Q: The target is an NfeD-like C-terminal domain-containing protein from Nakamurella, possibly just one domain of it: MTDSGAIGAVGTISIPTRGERGPGEVVLTLGGVRECYIADSDAPIERGQSVLVVDVAPHRHVTVVPWAGFPVPGAPVPQ

The starting binder is a nanobody: QVQLVESGGGLVQAGGSLRLSCGASGTSFRLVPMGWYRQASGKQRELVASILNDGNTQYADSVKGRFTISRDNAKNTVYLQMNSLKPEDTAVYYCKADEYRGTKEYDYWGQGTQVTVSS

Structure prediction before any mutation:
């Protein structure tokens, strides 16, 4: 069963990812329910960091990227 | 290649309303973060409102309660409903979307639509 609703979600790393050395874990809140997913990433991501889900795979696997948030609303944005 | 097209701008009296639309075209439909930015003459571009696929939204303090961002994922379209418009809302409004191909990010900007609010 795939969790296609996870694409575009923001979550928090609970077990660090190690890039090519192996996955970690991310906690996502989907429909008000917190669940743990296996997280793959290109580079290591530390526990506590926010990530954006950019792809999903079977068996609760997601691919994530670091998520710094949107620019601060109302502040100037470089062109 | 993805192309973003804004529409719905125009001239409006203070207190009026406009609804901006941003349609995405091309071969990609996985536009994850989407947002509306604006640039007043002589100013730097600023984020006005943003929306994630999961419905998470953010707004600039200057527009909270007056502007509402929404998206229609089936049409790859994002909207900005602007109510209670003020002259300081006068700007070119741009739609921006991010696309991820794997873990690589690609940014797309529309050409902009002018909003002019007269006092």
């Amino acid at each position: 069963m795939t969790d296609s609703g996870a694409i575009g979600a923001v979550g928090t790393i609970s077990i660090p990812t190690r890039g090519e050395r192996g996955p970690g874990e991310v906690v996502l809140t989907l429909g008000g329910v917190r669940e743990c997913y296996i997280a793959d990433s290109d580079a290591p991501i530390e526990r506590g960091q926010s990530v954006l889900v950019v792809d999903v795979a079977p068996h609760r696997h997601v691919t994530v990227v670091p998520w710094a948030g949107f620019p601060v609303p109302g502040a100037p944005v470089p062109q | 290649q993805v192309q973003l097209v804004e529409s719905g701008g125009g001239l409006v009296q203070a207190g009026g309303s406009l609804r901006l639309s941003c349609g995405a075209s091309g071969t990609s439909f996985r536009l994850v973060p989407m947002g509306w930015y604006r640039q007043a003459s002589g100013k730097q571009r600023e984020l006005v409102a943003s929306i994630l696929n999961d419905g998470n939204t953010q707004y600039a303090d200057s527009v909270k309660g007056r502007f509402t961002i929404s998206r229609d994922n089936a049409k790859n379209t994002v909207y900005l409903q602007m109510n209670s418009l003020k002259p300081e809302d006068t700007a070119v409004y741009y739609c921006k979307a991010d696309e991820y191909r794997g873990t690589k990010e690609y940014d797309y900007w529309g050409q902009g639509t002018q909003v002019t609010v007269s006092s």

How does it sit?

A: Its CDR1 and CDR3 loops meet the target's strands, CDR2 reaches Gly8 to Val10 and Phe70, and the framework lies along the target's tail. All structures and binding effects here are computed and would need testing in the lab. Numbering is sequential along each chain, with no antibody scheme.

Q: Binder Ile51, in CDR2, grazes target Phe70. What does Ile51→Leu do?

A: Predicted binding is weaker, with no reliable pose. So faint a contact doesn't explain the loss.

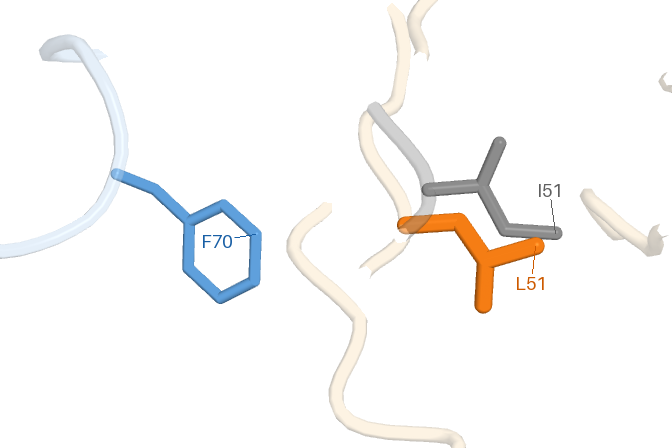
Ile51→Leu near target Phe70, with the old side chain gray, the new one orange and target residues blue. Here and below, any dashes link polar atoms that lie close in one sampled model; the description keeps to bonds found in a majority of the models.

Q: And Tyr59→Phe, where CDR2 brushes target Pro73?

A: It ranks about level. The light contact remains, so the hydroxyl seems dispensable, though framework Gln39 loses its hydrogen bond to target Gln79.

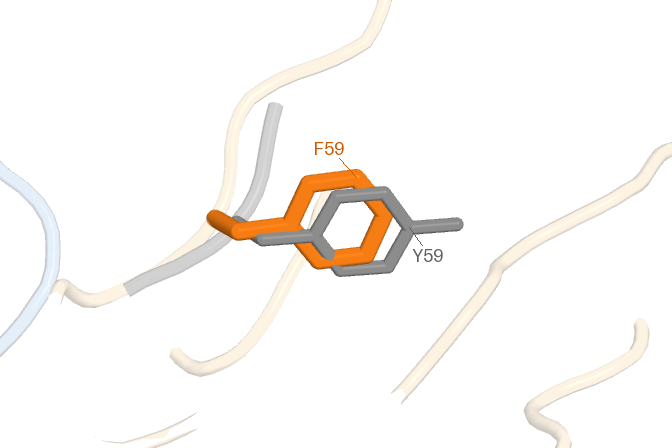
Tyr59→Phe, with no target residue close enough to draw.

Q: Next door, Gln58 skims target Phe70, Pro71 and Pro73. What about Gln58→Asp?

A: Computed binding hardly moves, although aspartate rests against Pro73.

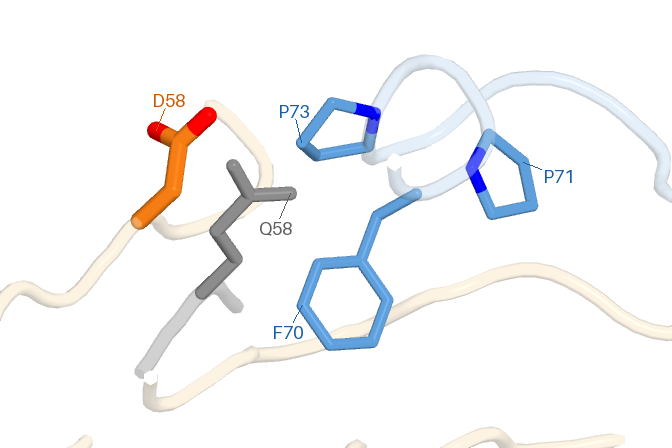
Gln58→Asp beside target Phe70, Pro71 and Pro73.

Q: In CDR1, Pro33 lies against target Trp67 and Phe70. How does Pro33→Ile fare?

A: Predicted binding is essentially unchanged. Isoleucine keeps Trp67 but lets go of Phe70.

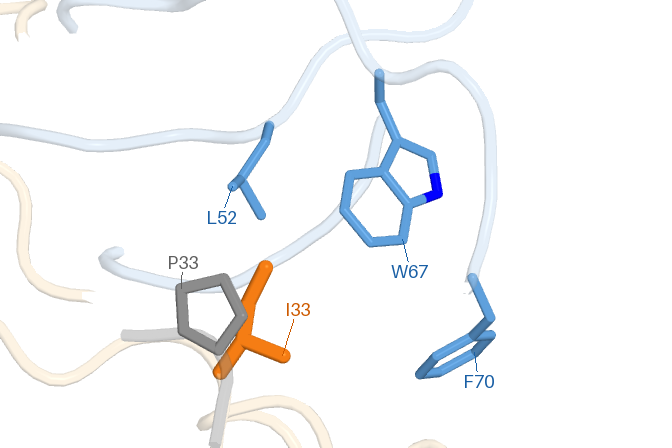
Pro33→Ile with target Leu52, Trp67 and Phe70.

Q: CDR2's Asn53 touches target Gly8. What comes of Asn53→His?

A: The modelled interface improves, making this the best design so far. Histidine spans target Gly8 to Val10 and hydrogen-bonds to the backbones of Val10 and Thr29, which probably anchors the loop.

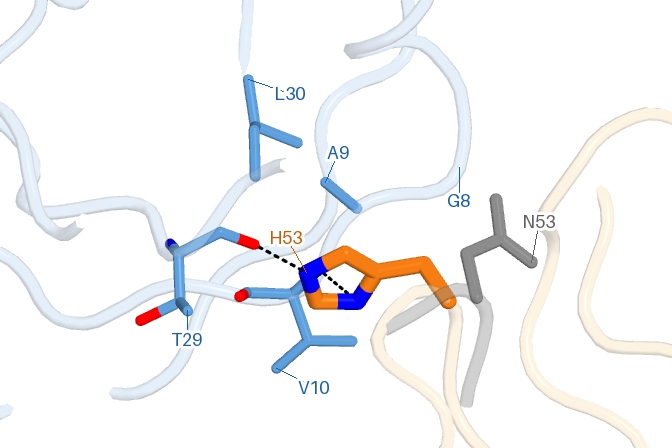
Asn53→His near target Gly8, Val10 and Thr29, with the old binder laid onto the new pose.

Q: With His53 in place, binder Asp54 just reaches target Thr29. What about Asp54→Ala?

A: It ranks much lower and lacks a dependable pose, which that marginal contact doesn't account for.

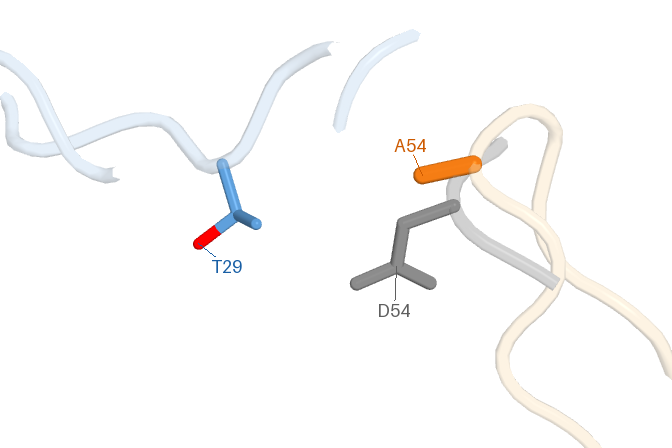
Asp54→Ala near target Thr29, laid onto the earlier pose.

Q: What if His53→Arg replaces the ring bonded to target Val10 and Thr29?

A: Computed binding goes down sharply, and the placement is uncertain. Arginine may be unable to reproduce those bonds.

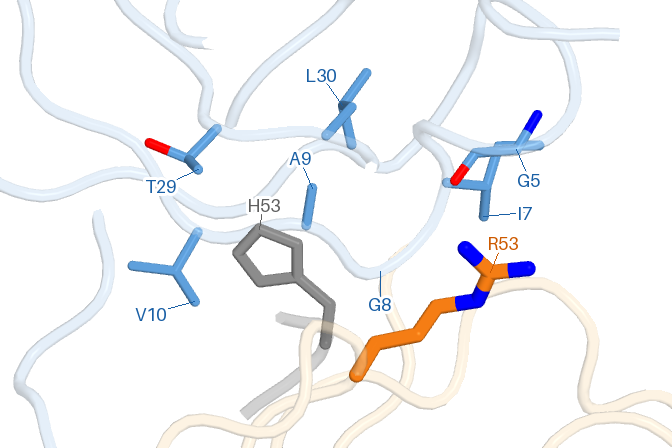
His53→Arg near target Gly8, Val10 and Thr29, laid onto the earlier pose.

Q: Binder Gln58 now grazes only target Pro73. How about Gln58→Val?

A: Predicted binding is far weaker. No convincing pose emerges, and the contacts offer no reason.

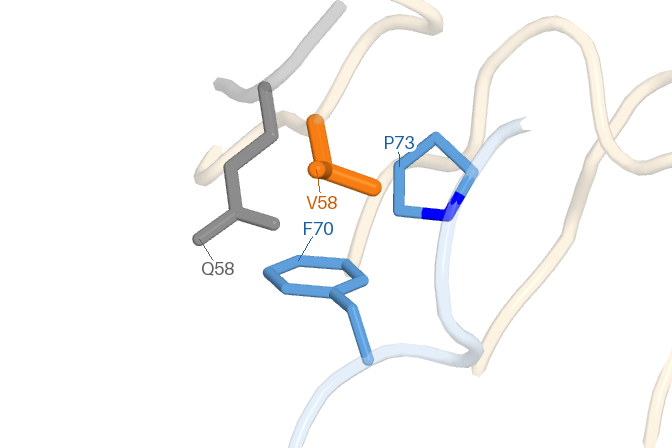
Gln58→Val beside target Phe70 and Pro73.

Q: Binder Pro33 currently meets target Leu52, Trp67 and Phe70. What does Pro33→Ile do here?

A: This variant ranks lower. Isoleucine holds Leu52 and Trp67, but the binder shifts, and both this position and framework Leu47 lose target Phe70, possibly outweighing gains elsewhere.

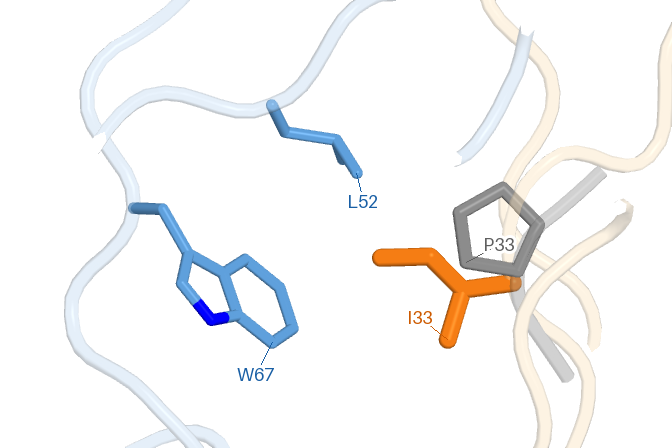
Pro33→Ile with target Leu52 and Trp67, with the old binder laid onto the new pose.

Q: And Asp54→Val, at the binder's light contact with target Thr29?

A: The modelled interface deteriorates badly, leaving no trustworthy pose. Alongside His53, aspartate may support the loop's shape.

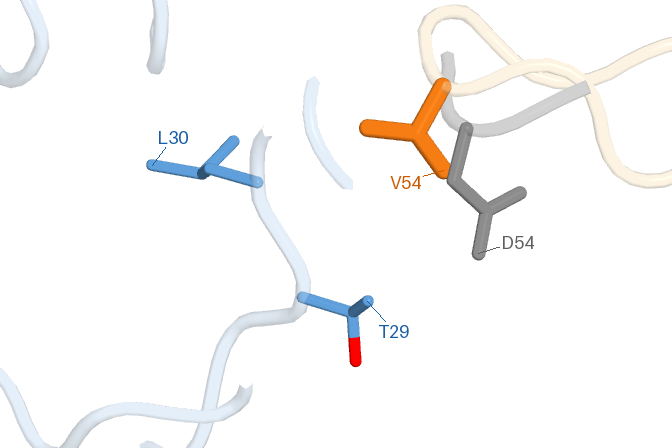
Asp54→Val near target Thr29 and Leu30, laid onto the earlier pose.

Q: What about His53→Arg, Asp54→Ala and Gln58→Val together, replacing the bonds to target Val10 and Thr29 and the faint touches on Thr29 and Pro73?

A: Predicted binding is stronger, and all three carry forward, though each alone ranks far lower. The binder repositions: Arg53 hydrogen-bonds to target Ser4 and leans on Ile7, Ala54 meets Ala9, and Val58 covers Phe70 and Pro73. Binder Arg30 regains its starting salt bridge to target Asp55, while Pro33 loses its contacts. The substitutions apparently suit the new pose jointly, so none earns the credit alone.

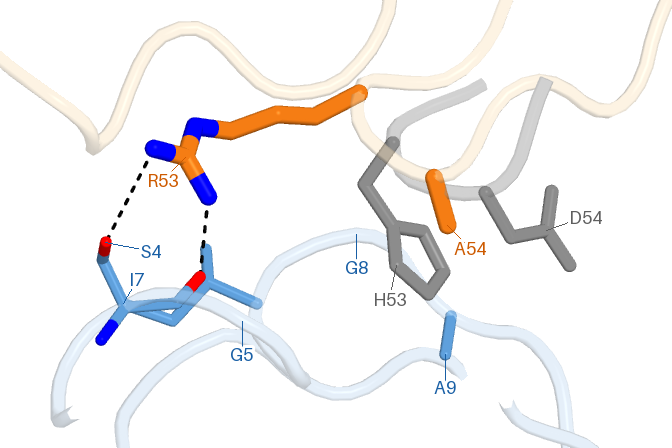
His53→Arg and Asp54→Ala near target Ser4, Ile7 and Ala9, with the old binder laid onto the new pose.

Q: CDR1's Arg30 pairs with target Asp55. What follows from Arg30→Asp?

A: It is predicted to diminish binding greatly, with no settled pose. Two negative charges would face each other and probably repel.

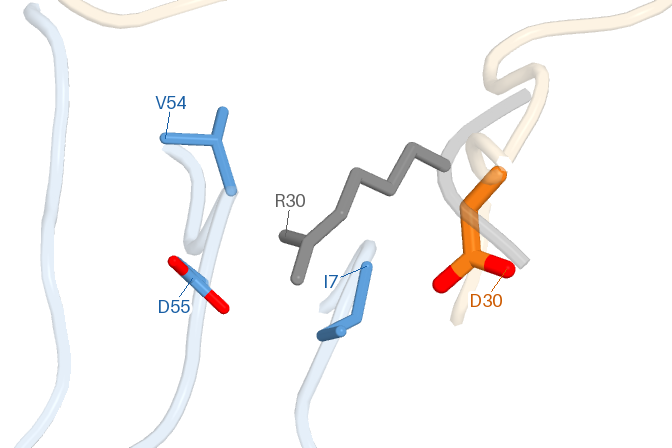
Arg30→Asp near target Ile7, Val54 and Asp55, laid onto the earlier pose.

Q: CDR2's Asn56 rests on target Phe70. What about Asn56→Asp?

A: Computed binding goes up, giving a new best design so far. The Phe70 contact persists, and nothing in the contacts explains the gain.

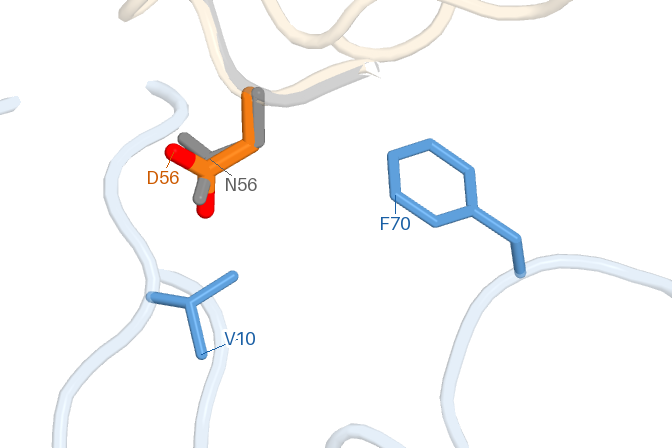
Asn56→Asp beside target Val10 and Phe70.

Q: Binder Phe29 brushes target Ile7, Ser50 touches Phe70, and Arg53 holds Ser4 and Ile7. How do Phe29→Leu, Ser50→Gly and Arg53→Gln fare together?

A: They rank far lower. Leu29 makes no lasting contact, Gly50 scarcely reaches Phe70, and Gln53 loses the Ser4 bond. Binder Asp56 also leaves Phe70. Smaller side chains may loosen the grip, but the blame can't be divided.

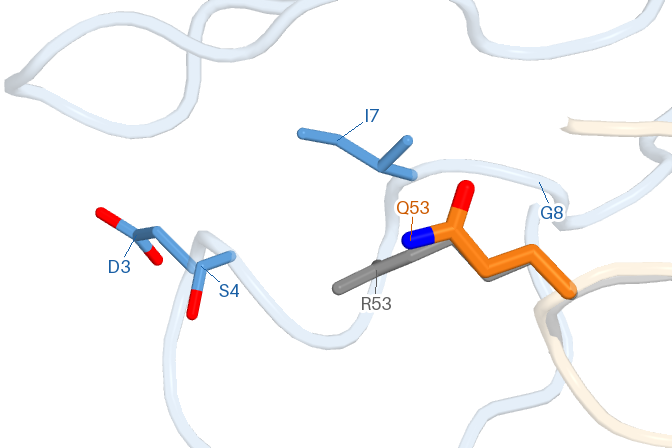
Arg53→Gln near target Asp3, Ser4, Ile7 and Gly8.

Q: What about Asp56→Ser, where the binder lies against target Phe70?

A: Predicted binding is much weaker. Serine only grazes the ring, and may be too short to cover it as asparagine and aspartate do.

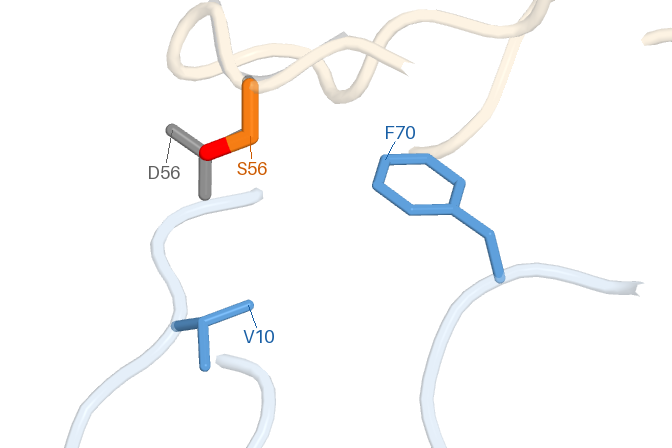
Asp56→Ser beside target Val10 and Phe70.

Q: CDR2's Ser50 also touches that ring. And Ser50→Arg?

A: Computed binding goes down steeply, without a credible pose. A long, charged side chain probably crowds this hydrophobic spot.

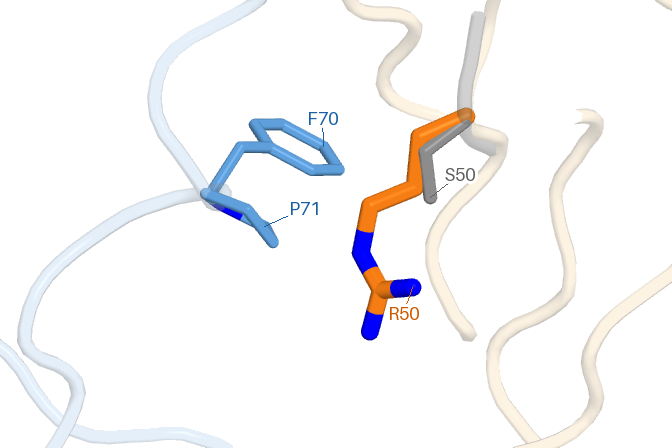
Ser50→Arg near target Phe70 and Pro71, laid onto the earlier pose.

Q: Binder Pro33 now has no stable contact with the target. What does Pro33→Ile do in this setting?

A: It is predicted to boost binding and is kept. Isoleucine reaches target Leu52 and Trp67, and binder Ala54 gains a backbone hydrogen bond to target Gly8. Unlike in the earlier poses, proline has no Phe70 contact to give up, which may explain the difference.

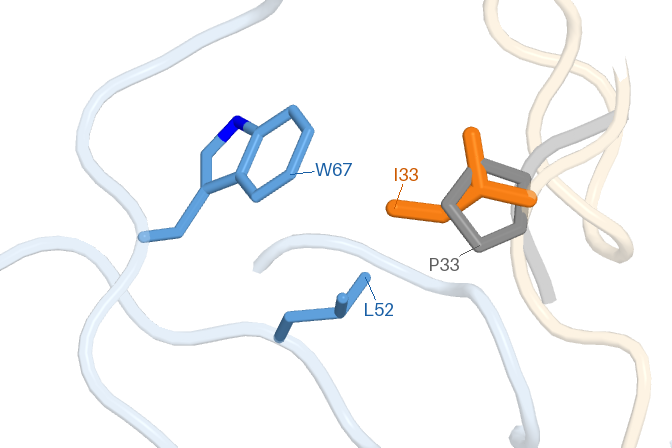
Pro33→Ile with target Leu52 and Trp67.

Q: Binder Arg53 holds target Ser4 and Ile7, Ala54 meets Gly8 and Ala9, and CDR3's Tyr100 covers Leu52, Val54 and Val65. What about Arg53→Phe, Ala54→Leu and Tyr100→Ile together?

A: The modelled interface deteriorates severely, and no pose is reliable. A lost hydrogen bond, crowding at Gly8 or reduced hydrophobic cover could each contribute.

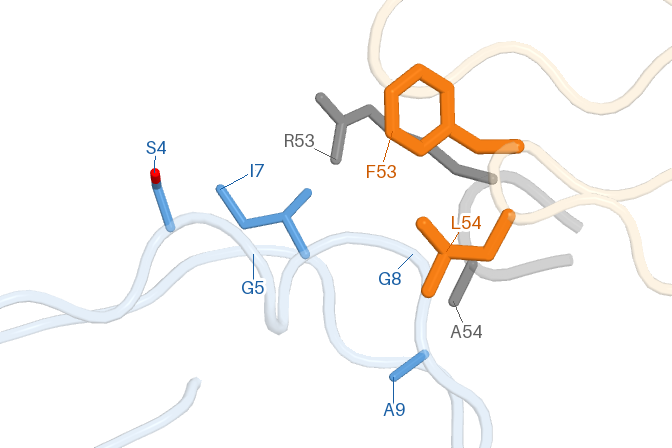
Ala54→Leu and Arg53→Phe near target Ser4, Ile7, Gly8 and Ala9.

Q: Which design is best overall?

A: The one with Ile33, Arg53, Ala54, Asp56 and Val58, which ranks far above the start and has a confidently predicted interface: QVQLVESGGGLVQAGGSLRLSCGASGTSFRLVIMGWYRQASGKQRELVASILRAGDTVYADSVKGRFTISRDNAKNTVYLQMNSLKPEDTAVYYCKADEYRGTKEYDYWGQGTQVTVSS

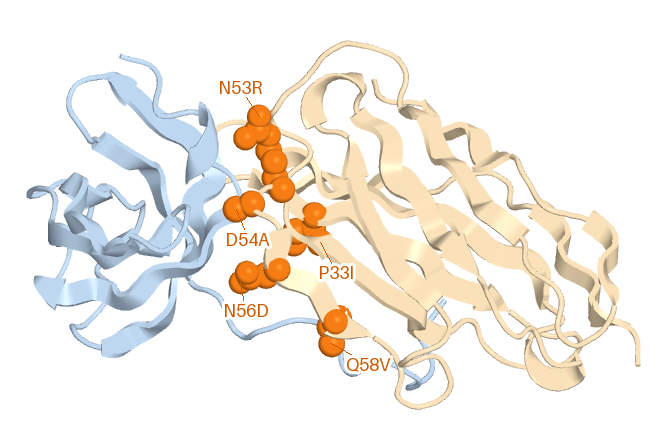
The final complex, target pale blue and binder pale orange, with side chains that differ from the start as orange spheres.

Q: What does this target want from a binder?

A: The predictions favor a positive charge at binder position 30, facing target Asp55, and hydrophobic cover for target Leu52, Val54, Val65 and Trp67, supplied by Val32, Ile33, Leu52 and Tyr100. Target Phe70 is best enclosed by binder Ser50, Leu52, Val58 and an aspartate at 56. At the target's N-terminal end, a long hydrogen-bond donor at 53 works with a small residue at 54, as a package with Val58.

The framework's backbone bonds to target Gly74 and Val77, and binder Thr103's bond to target Asp42, complete the interface, though no variant tests them.

The predictions argue against a negative charge at 30, arginine at 50, leucine at 51 and serine at 56. They also caution against judging a substitution in only one setting, since its effect can reverse when neighbors and pose change.